Client: The target is a VCBS domain-containing protein from Gammaproteobacteria, possibly just one domain of it, and the design is an 87-residue minibinder.

Target sequence: VDGNALKVTGILSGTSGTATTVNASGDTVLTNSYGTLTIRADDSYSFNANGADAQKLAAGQPAGVVFTYTVTDGTVERTSTLTIIITGTNDA

Starting design: SDDEKLYLEILLLLRLIMAFYPSSQFPYLKAKFTPDGPVNYFEIDGDKLTVKFGKGSVEIDLSDKSRSKEDIAKEILEAIKEYEKNQ

Predicted structure:
């Protein structure tokens, strides 16, 4: 009834540099100028916008946050990019 | 098999964008993915998730906390399949 779940095995802020290997048995934390992404062993994810660049955004100001992730189905891996366009509030 | 692959991709992408939801600093989110698949983008505006695929779309109310991400991903898959059937 089930296919293999897709799992993120690597994550990188931006499109170049060294990817962080996702920890299969604990938390994996990636920090960039917008904040902190946490990937948990149970495949839950959260982002805390505690970075300086997130705090600088004016209300309505857009920014693009780019991640590169590696995903596996258990047998092969592939790499894709994710661009999240965020818009600031007055909380800075 | 193709449906299952698409479902798993939708679920992964949904989990990724919802890491940023809800956020008081990000009341609007748009996620675009490369390489391209049948989904053009995910967009969250407040509690409204819009999934754009081709010329079609589906809107999902994220304020209903009783729905799992798996259930949401199934709804998105079915909307894509219905759209493709009517092309």

How does the design sit?

Consultant: Its first helix lies across the target's strands, with Leu12, Leu16 and Phe20 against a largely hydrophobic surface that includes the target's Val71, Tyr45, Leu82 and Phe47. The binder's first strand and the adjoining loop form backbone hydrogen bonds with the target's Thr81, Thr83 and Ile85. Every structure here, and every change in binding, is a computer prediction rather than a measurement.

Client: What happens with L11E and S24G together?

Consultant: The variant scores above the starting design and becomes the current lead. The binder's helix position 11 has no steady target contact as leucine or glutamate, and loop residue Ser24 only grazes the target's Thr89, which glycine no longer does. These contacts don't explain the gain, and neither mutation can be credited alone.

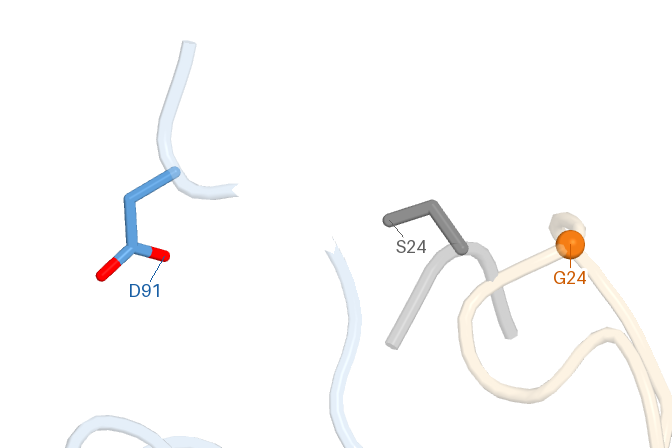
S24G near the target's Asp91, with the old side chain gray, the new one orange and target residues blue. Throughout, dashed lines are the polar contacts of just the one model drawn; the text counts only contacts that most of the models share.

Client: And P22E on top of those?

Consultant: The modelled interaction gets stronger, so this is now the current lead. The binder's Pro22, in the first helix, has no steady contact, and glutamate just brushes the target's Tyr45. Elsewhere the binder's Lys5, Leu8 and Gln25 gain packing, while its Ala19 loses a backbone hydrogen bond to the target's Phe47. Proline constrains a helix, so removing it may let the binder settle differently.

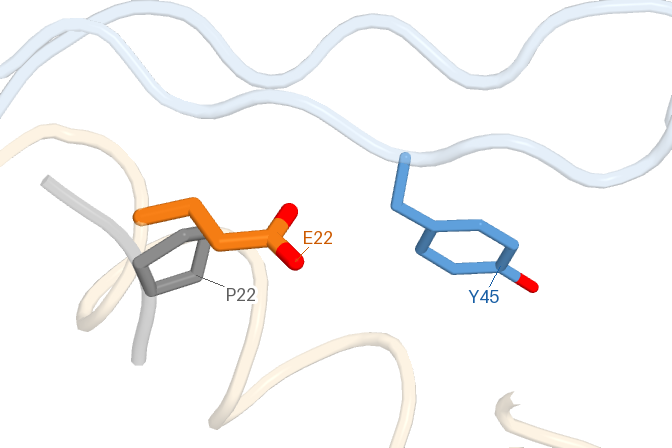
P22E beside the target's Tyr45.

Client: How does T34E fare?

Consultant: It ranks about level with the current lead and is not kept. In the loop after the binder's first strand, glutamate preserves the backbone-to-backbone hydrogen bond with the target's Thr81, though a second bond to that residue goes. The main chain probably matters more here than the side chain.

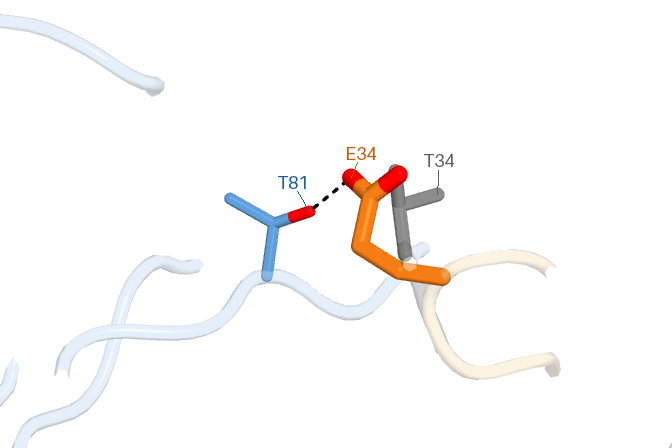
T34E with the target's Thr81.

Client: What about its neighbor, F33D?

Consultant: That scores below the current lead, which stays. Phe33, on the binder's strand, packs against the target's Tyr69 and Leu82. Aspartate hydrogen-bonds to Tyr69 but gives up that packing, and the binder's Glu9 loses its own hold on Tyr69. A small charged group seems a poor replacement for a ring beside leucine.

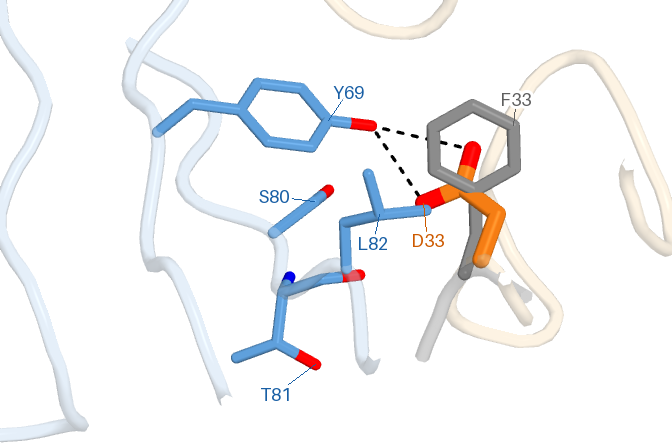
F33D among the target's Tyr69, Ser80, Thr81 and Leu82.

Client: Suppose L12Q is combined with F20L?

Consultant: The variant ranks far lower and is discarded. In the current lead's helix, Leu12 rests on the target's Tyr45, Tyr69 and Leu82, while Phe20 reaches its Phe47, Val65, Phe67, Ile84 and Ile86. The variant has no reliable predicted placement, so its contacts can't be read. Adding polarity at one hydrophobic site and shrinking another could both hurt, but their shares are unknown.

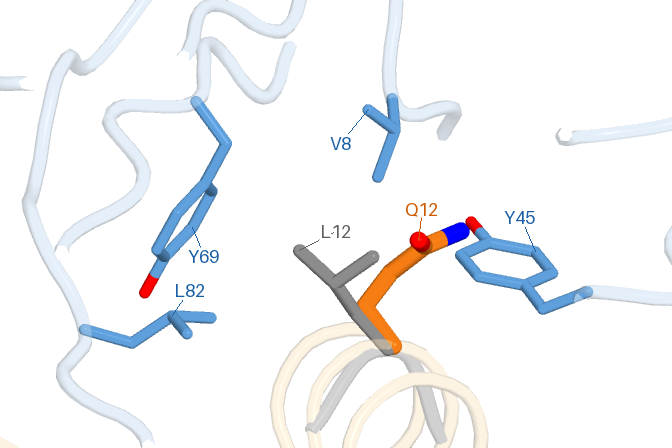
L12Q, with the variant laid onto the earlier pose, near the target's Val8, Tyr45, Tyr69 and Leu82.

Client: And L8F with L29T?

Consultant: The modelled interaction gets much weaker, and neither is kept. The binder's helix residue Leu8 touches the target's Leu6, Lys7, Val8 and Val71, whereas phenylalanine retains only Leu6. On the binder's strand, Leu29 packs on the target's Ile86, which threonine merely skims. The whole binder shifts, perhaps because the ring fits badly, perhaps because threonine offers less nonpolar surface.

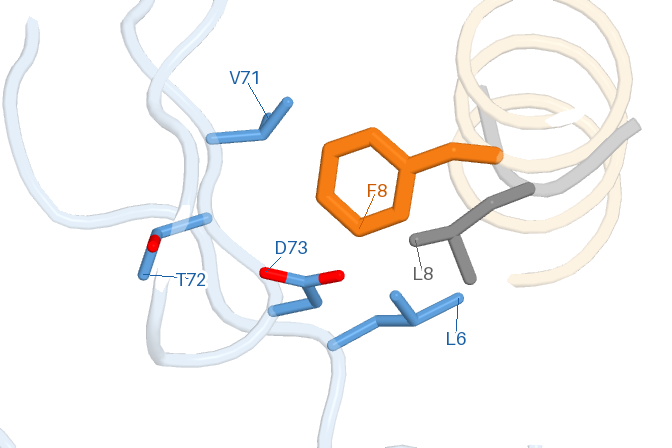
L8F, with the old binder laid onto the new pose, near the target's Leu6, Val71, Thr72 and Asp73.

Client: What does L16S do?

Consultant: It scores far below the current lead and is dropped. Leu16 projects from the middle of the binder's helix onto the target's Leu37, Tyr45, Phe67 and Leu82. With serine, the prediction finds no convincing way to dock. A short polar side chain would leave that hydrophobic hollow unfilled, which suggests Leu16 is an anchor.

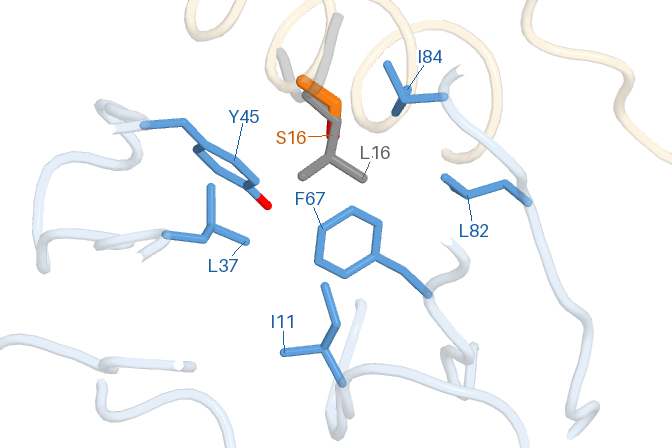
L16S, with the variant laid onto the earlier pose, among the target's Ile11, Leu37, Tyr45, Phe67, Leu82 and Ile84.

Client: Back at position 22, how about E22Q?

Consultant: The ranking is essentially unchanged, so glutamate stays. Both side chains only graze the target's Tyr45, though the binder's Lys5 loses contact with the target's Leu6. Since the neutral amide does as well, the earlier gain probably owes more to removing proline than to adding charge.

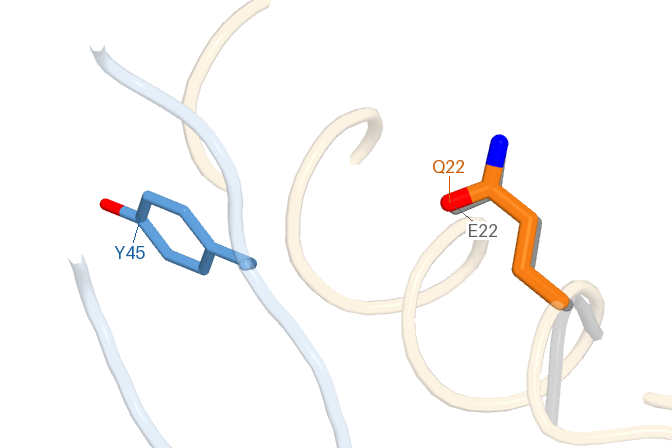
E22Q next to the target's Tyr45.

Client: What comes of K5Q plus L12F?

Consultant: It scores about the same, and the current lead holds. Early in the binder's helix, glutamine trades Lys5's packing on the target's Leu6 for a few glancing contacts. Phe12 keeps leucine's partners on the target, Tyr45, Tyr69 and Leu82, and adds Val8 and Ile11. There appears to be room for a ring, although one mutation could be masking the other's effect.

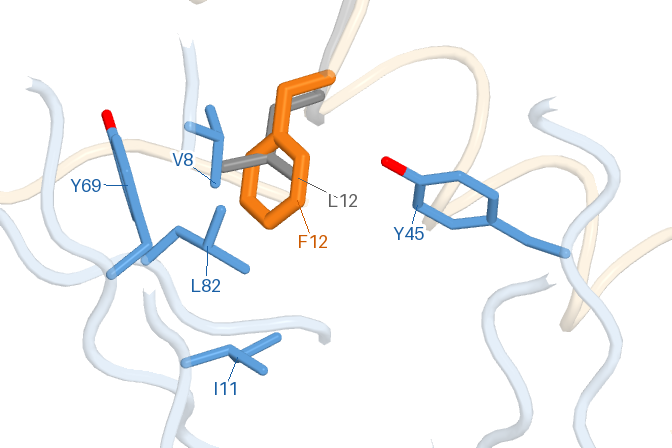
L12F among the target's Val8, Ile11, Tyr45, Tyr69 and Leu82.

Client: And P27R with Y28F?

Consultant: The modelled interaction hardly changes, so neither is carried forward. Arginine loses the binder's loop contact between Pro27 and the target's Thr89. Position 28, on the binder's strand, only skims the target's Ile85 and Thr87 with either ring, and the binder's Gln25 gains a hydrogen bond to the target's Asn48. This edge of the interface looks tolerant.

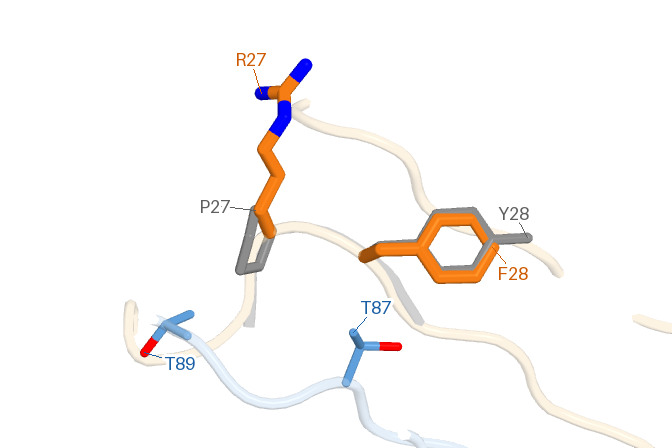
Y28F and P27R near the target's Thr87 and Thr89.

Client: How does L13N turn out?

Consultant: It ranks higher and takes over as the current lead. The binder's helix residue Leu13 packs on the target's Leu82. Asparagine keeps that contact and also packs against and hydrogen-bonds to the target's Tyr69, which loses its bond to the binder's Glu9. An amide plausibly suits the tyrosine's hydroxyl. The binder's Glu4 also comes to rest on the target's Asp73 and Val76, so the gain may not be purely local.

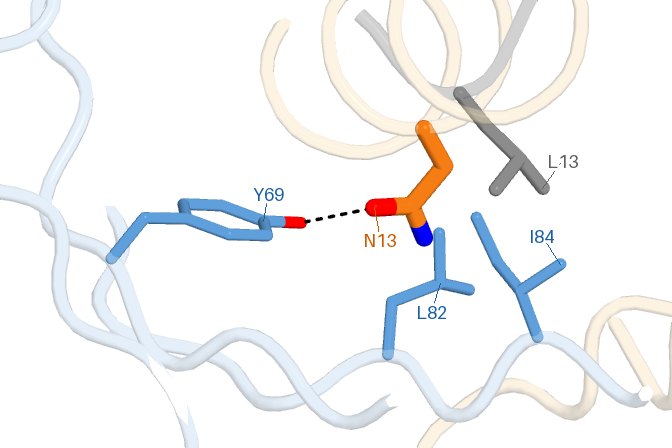
L13N with the target's Tyr69, Leu82 and Ile84.

Client: What about S23M?

Consultant: That variant falls far below the current lead and is set aside. Ser23, late in the binder's helix, hardly reaches the target's Phe47, while methionine packs on both Ser46 and Phe47. Yet at the helix's other end, Glu4 loses the target's Asp73 and Val76. The extra bulk may disturb how the helix sits, outweighing the added contact.

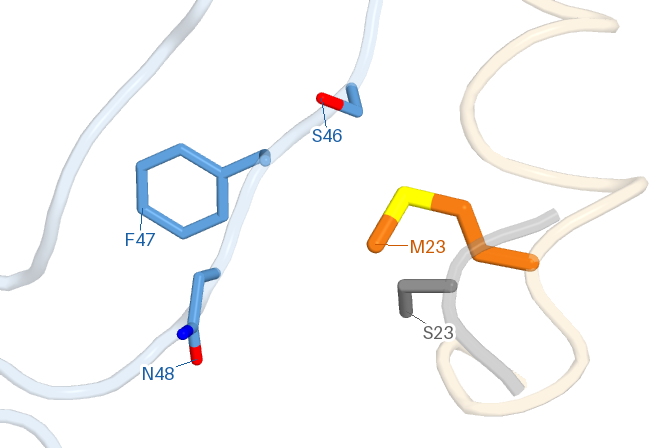
S23M against the target's Ser46, Phe47 and Asn48.

Client: And E4G together with E70D?

Consultant: The modelled interaction is much weaker, so the current lead stands. The binder's Glu4 packs on the target's Asp73 and Val76, despite sharing the aspartate's charge. Glycine makes no steady contact, and the binder's Lys5 and Leu8 lose packing too. Position 70, in the binder's second helix, has no steady target contact either way. Glycine loosening the first helix is plausible, but E70D can't be excluded.

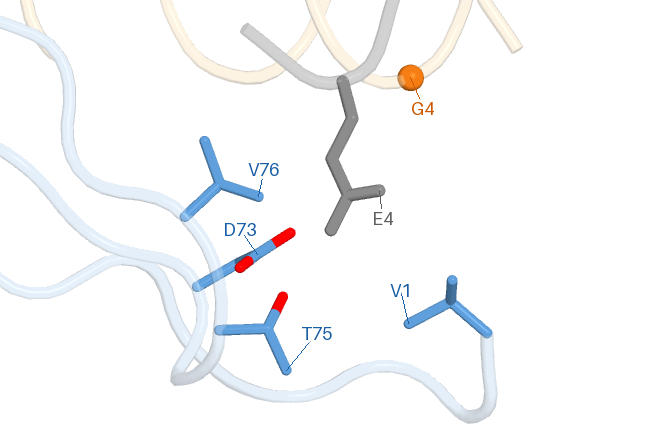
E4G near the target's Val1, Asp73, Thr75 and Val76.

Client: What does K5I give?

Consultant: It ranks lower and is not adopted. The binder's Lys5 touches the target's Val76, and isoleucine extends that to Thr72, Asp73 and Arg78. Meanwhile the binder's Leu8 leaves the target's Leu6 and Val71, and its Glu4 leaves Val76. The branched side chain may win its contacts at its neighbors' expense.

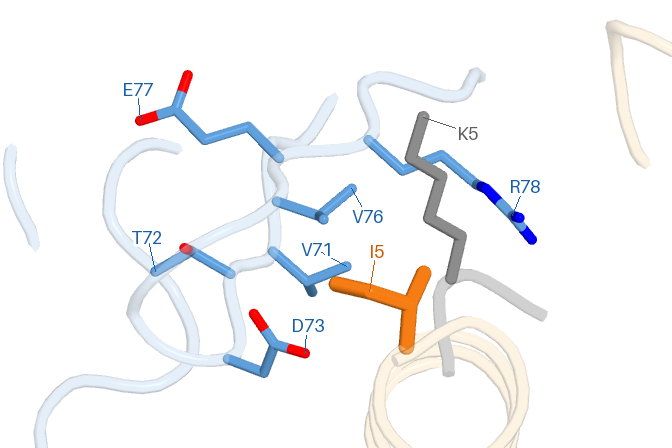
K5I beside the target's Val71, Thr72, Asp73, Val76, Glu77 and Arg78.

Client: And E9N?

Consultant: It scores far below the current lead, so glutamate remains. From the binder's helix, Glu9 forms a salt bridge with the target's Arg78 and a hydrogen bond with its Ser80. Asparagine, shorter and neutral, makes neither and only brushes the target's Tyr69 and Ser80. Charge and reach both seem useful here.

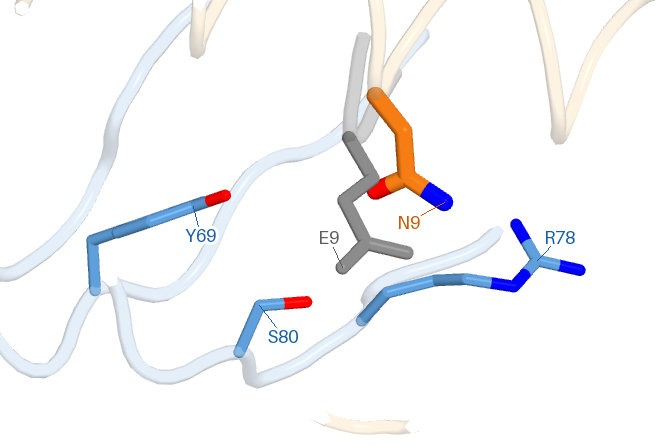
E9N with the target's Tyr69, Arg78 and Ser80.

Client: How does F26V compare?

Consultant: It ranks much lower and is left behind. Phe26, in the loop after the binder's first helix, spans the target's Phe47, Ala49 and Ile86. Valine reaches only Ile86, and the binder shifts. A large ring is probably needed to bridge these nonpolar groups.

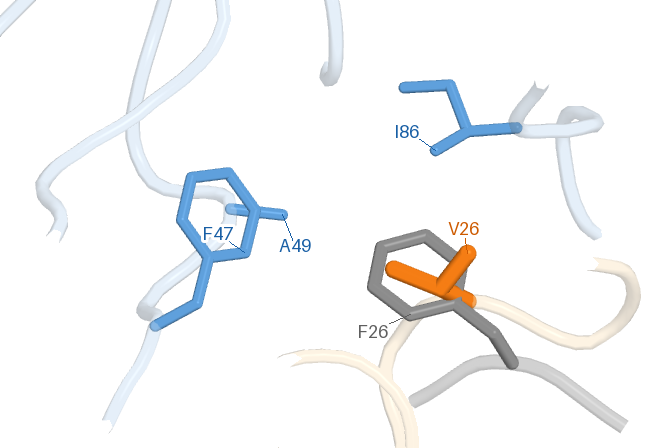
F26V near the target's Phe47, Ala49 and Ile86.

Client: What happens with K30P?

Consultant: The modelled interaction weakens sharply, and the mutation is rejected. The binder's Lys30 pairs backbone to backbone with the target's Ile85, and with proline no dependable pose emerges. Proline lacks a backbone amide hydrogen and distorts strands, so it likely breaks the pairing.

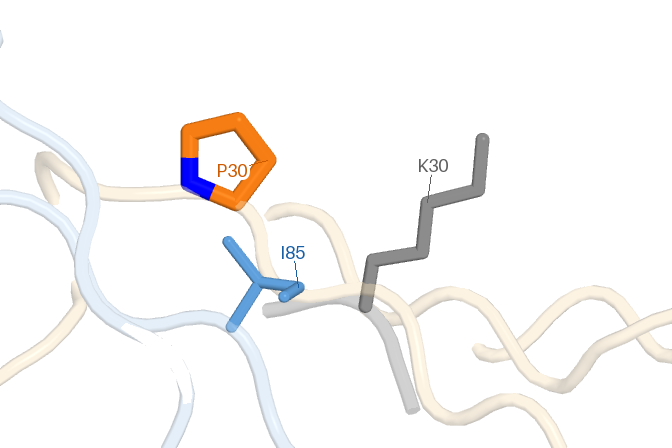
K30P, with the variant laid onto the earlier pose, beside the target's Ile85.

Client: And R15V?

Consultant: This variant scores far lower, leaving the current lead in place. Arg15, on the binder's helix, hydrogen-bonds to the backbone of the target's Asp43 and lies against its Tyr45. Valine has no steady contact, and the pose moves. Arginine's length and polar tip apparently help fix the helix in position.

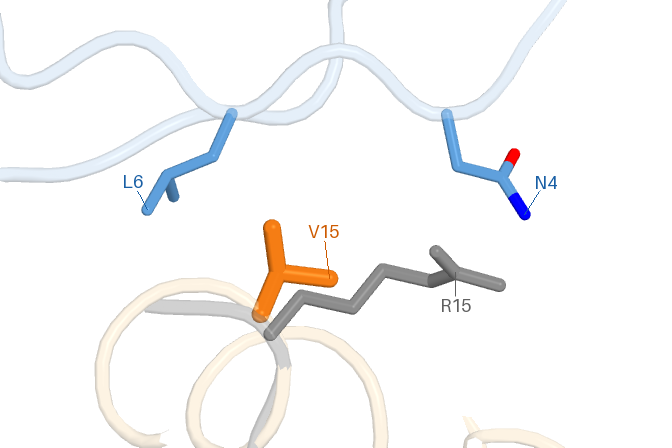
R15V, with the old binder laid onto the new pose, near the target's Asn4 and Leu6.

Client: What about E9Y with E70T?

Consultant: The pair ranks far below the current lead and is not retained. The binder's Tyr9 packs on the target's Ser80 but loses glutamate's hydrogen bond to it and the salt bridge with Arg78. The binder's position 70 again makes no steady contact. E70T may contribute, but the drop fits E9N, which also removes that charge pair.

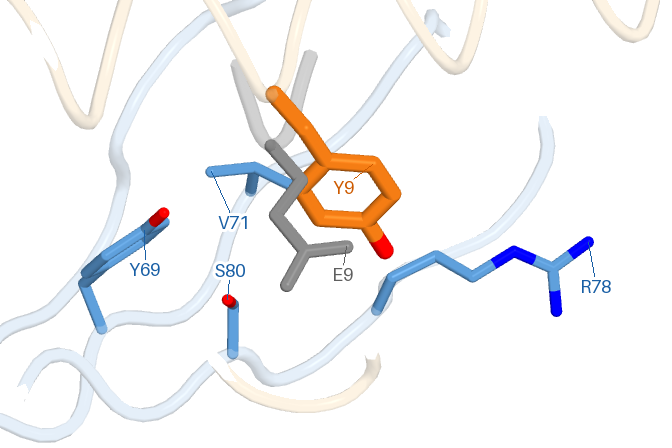
E9Y among the target's Tyr69, Val71, Arg78 and Ser80.

Client: Which design is best overall?

Consultant: The one carrying L11E, L13N, P22E and S24G. It ranks far higher than the starting design, and its interface is predicted with confidence.

Final design: SDDEKLYLEIELNLRLIMAFYESGQFPYLKAKFTPDGPVNYFEIDGDKLTVKFGKGSVEIDLSDKSRSKEDIAKEILEAIKEYEKNQ

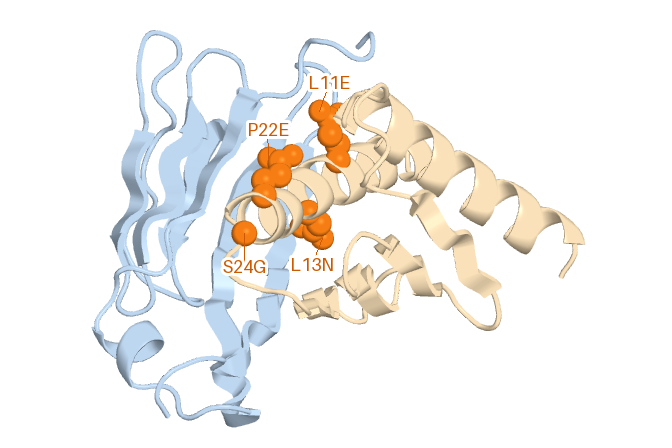
The whole final complex, with the target pale blue, the binder pale orange and side chains that differ from the start as orange spheres.

Client: So what does this target want from a binder?

Consultant: The predictions favor a hydrophobic center, with the binder's Leu16 against the target's Tyr45 and Leu82, and rings at 26 and 33 covering the target's Phe47 and Leu82, respectively. The binder's Leu8, Leu12 and Phe20 extend that surface, though they are only changed in paired mutations. Around it, the predictions favor well-placed polar groups: Glu9 for the target's Arg78 and Ser80, Asn13 for its Tyr69, and Arg15 for its Asp43 backbone. They also favor an unbroken strand pairing with the target's Thr83 and Ile85.

On the binder, they argue against proline at 22 or 30, shrinking the hydrophobic anchors, and losing the charge at 9 or the long side chain at 15. Methionine at 23 and isoleucine at 5 are also best avoided, since both add local contacts yet weaken the modelled interaction.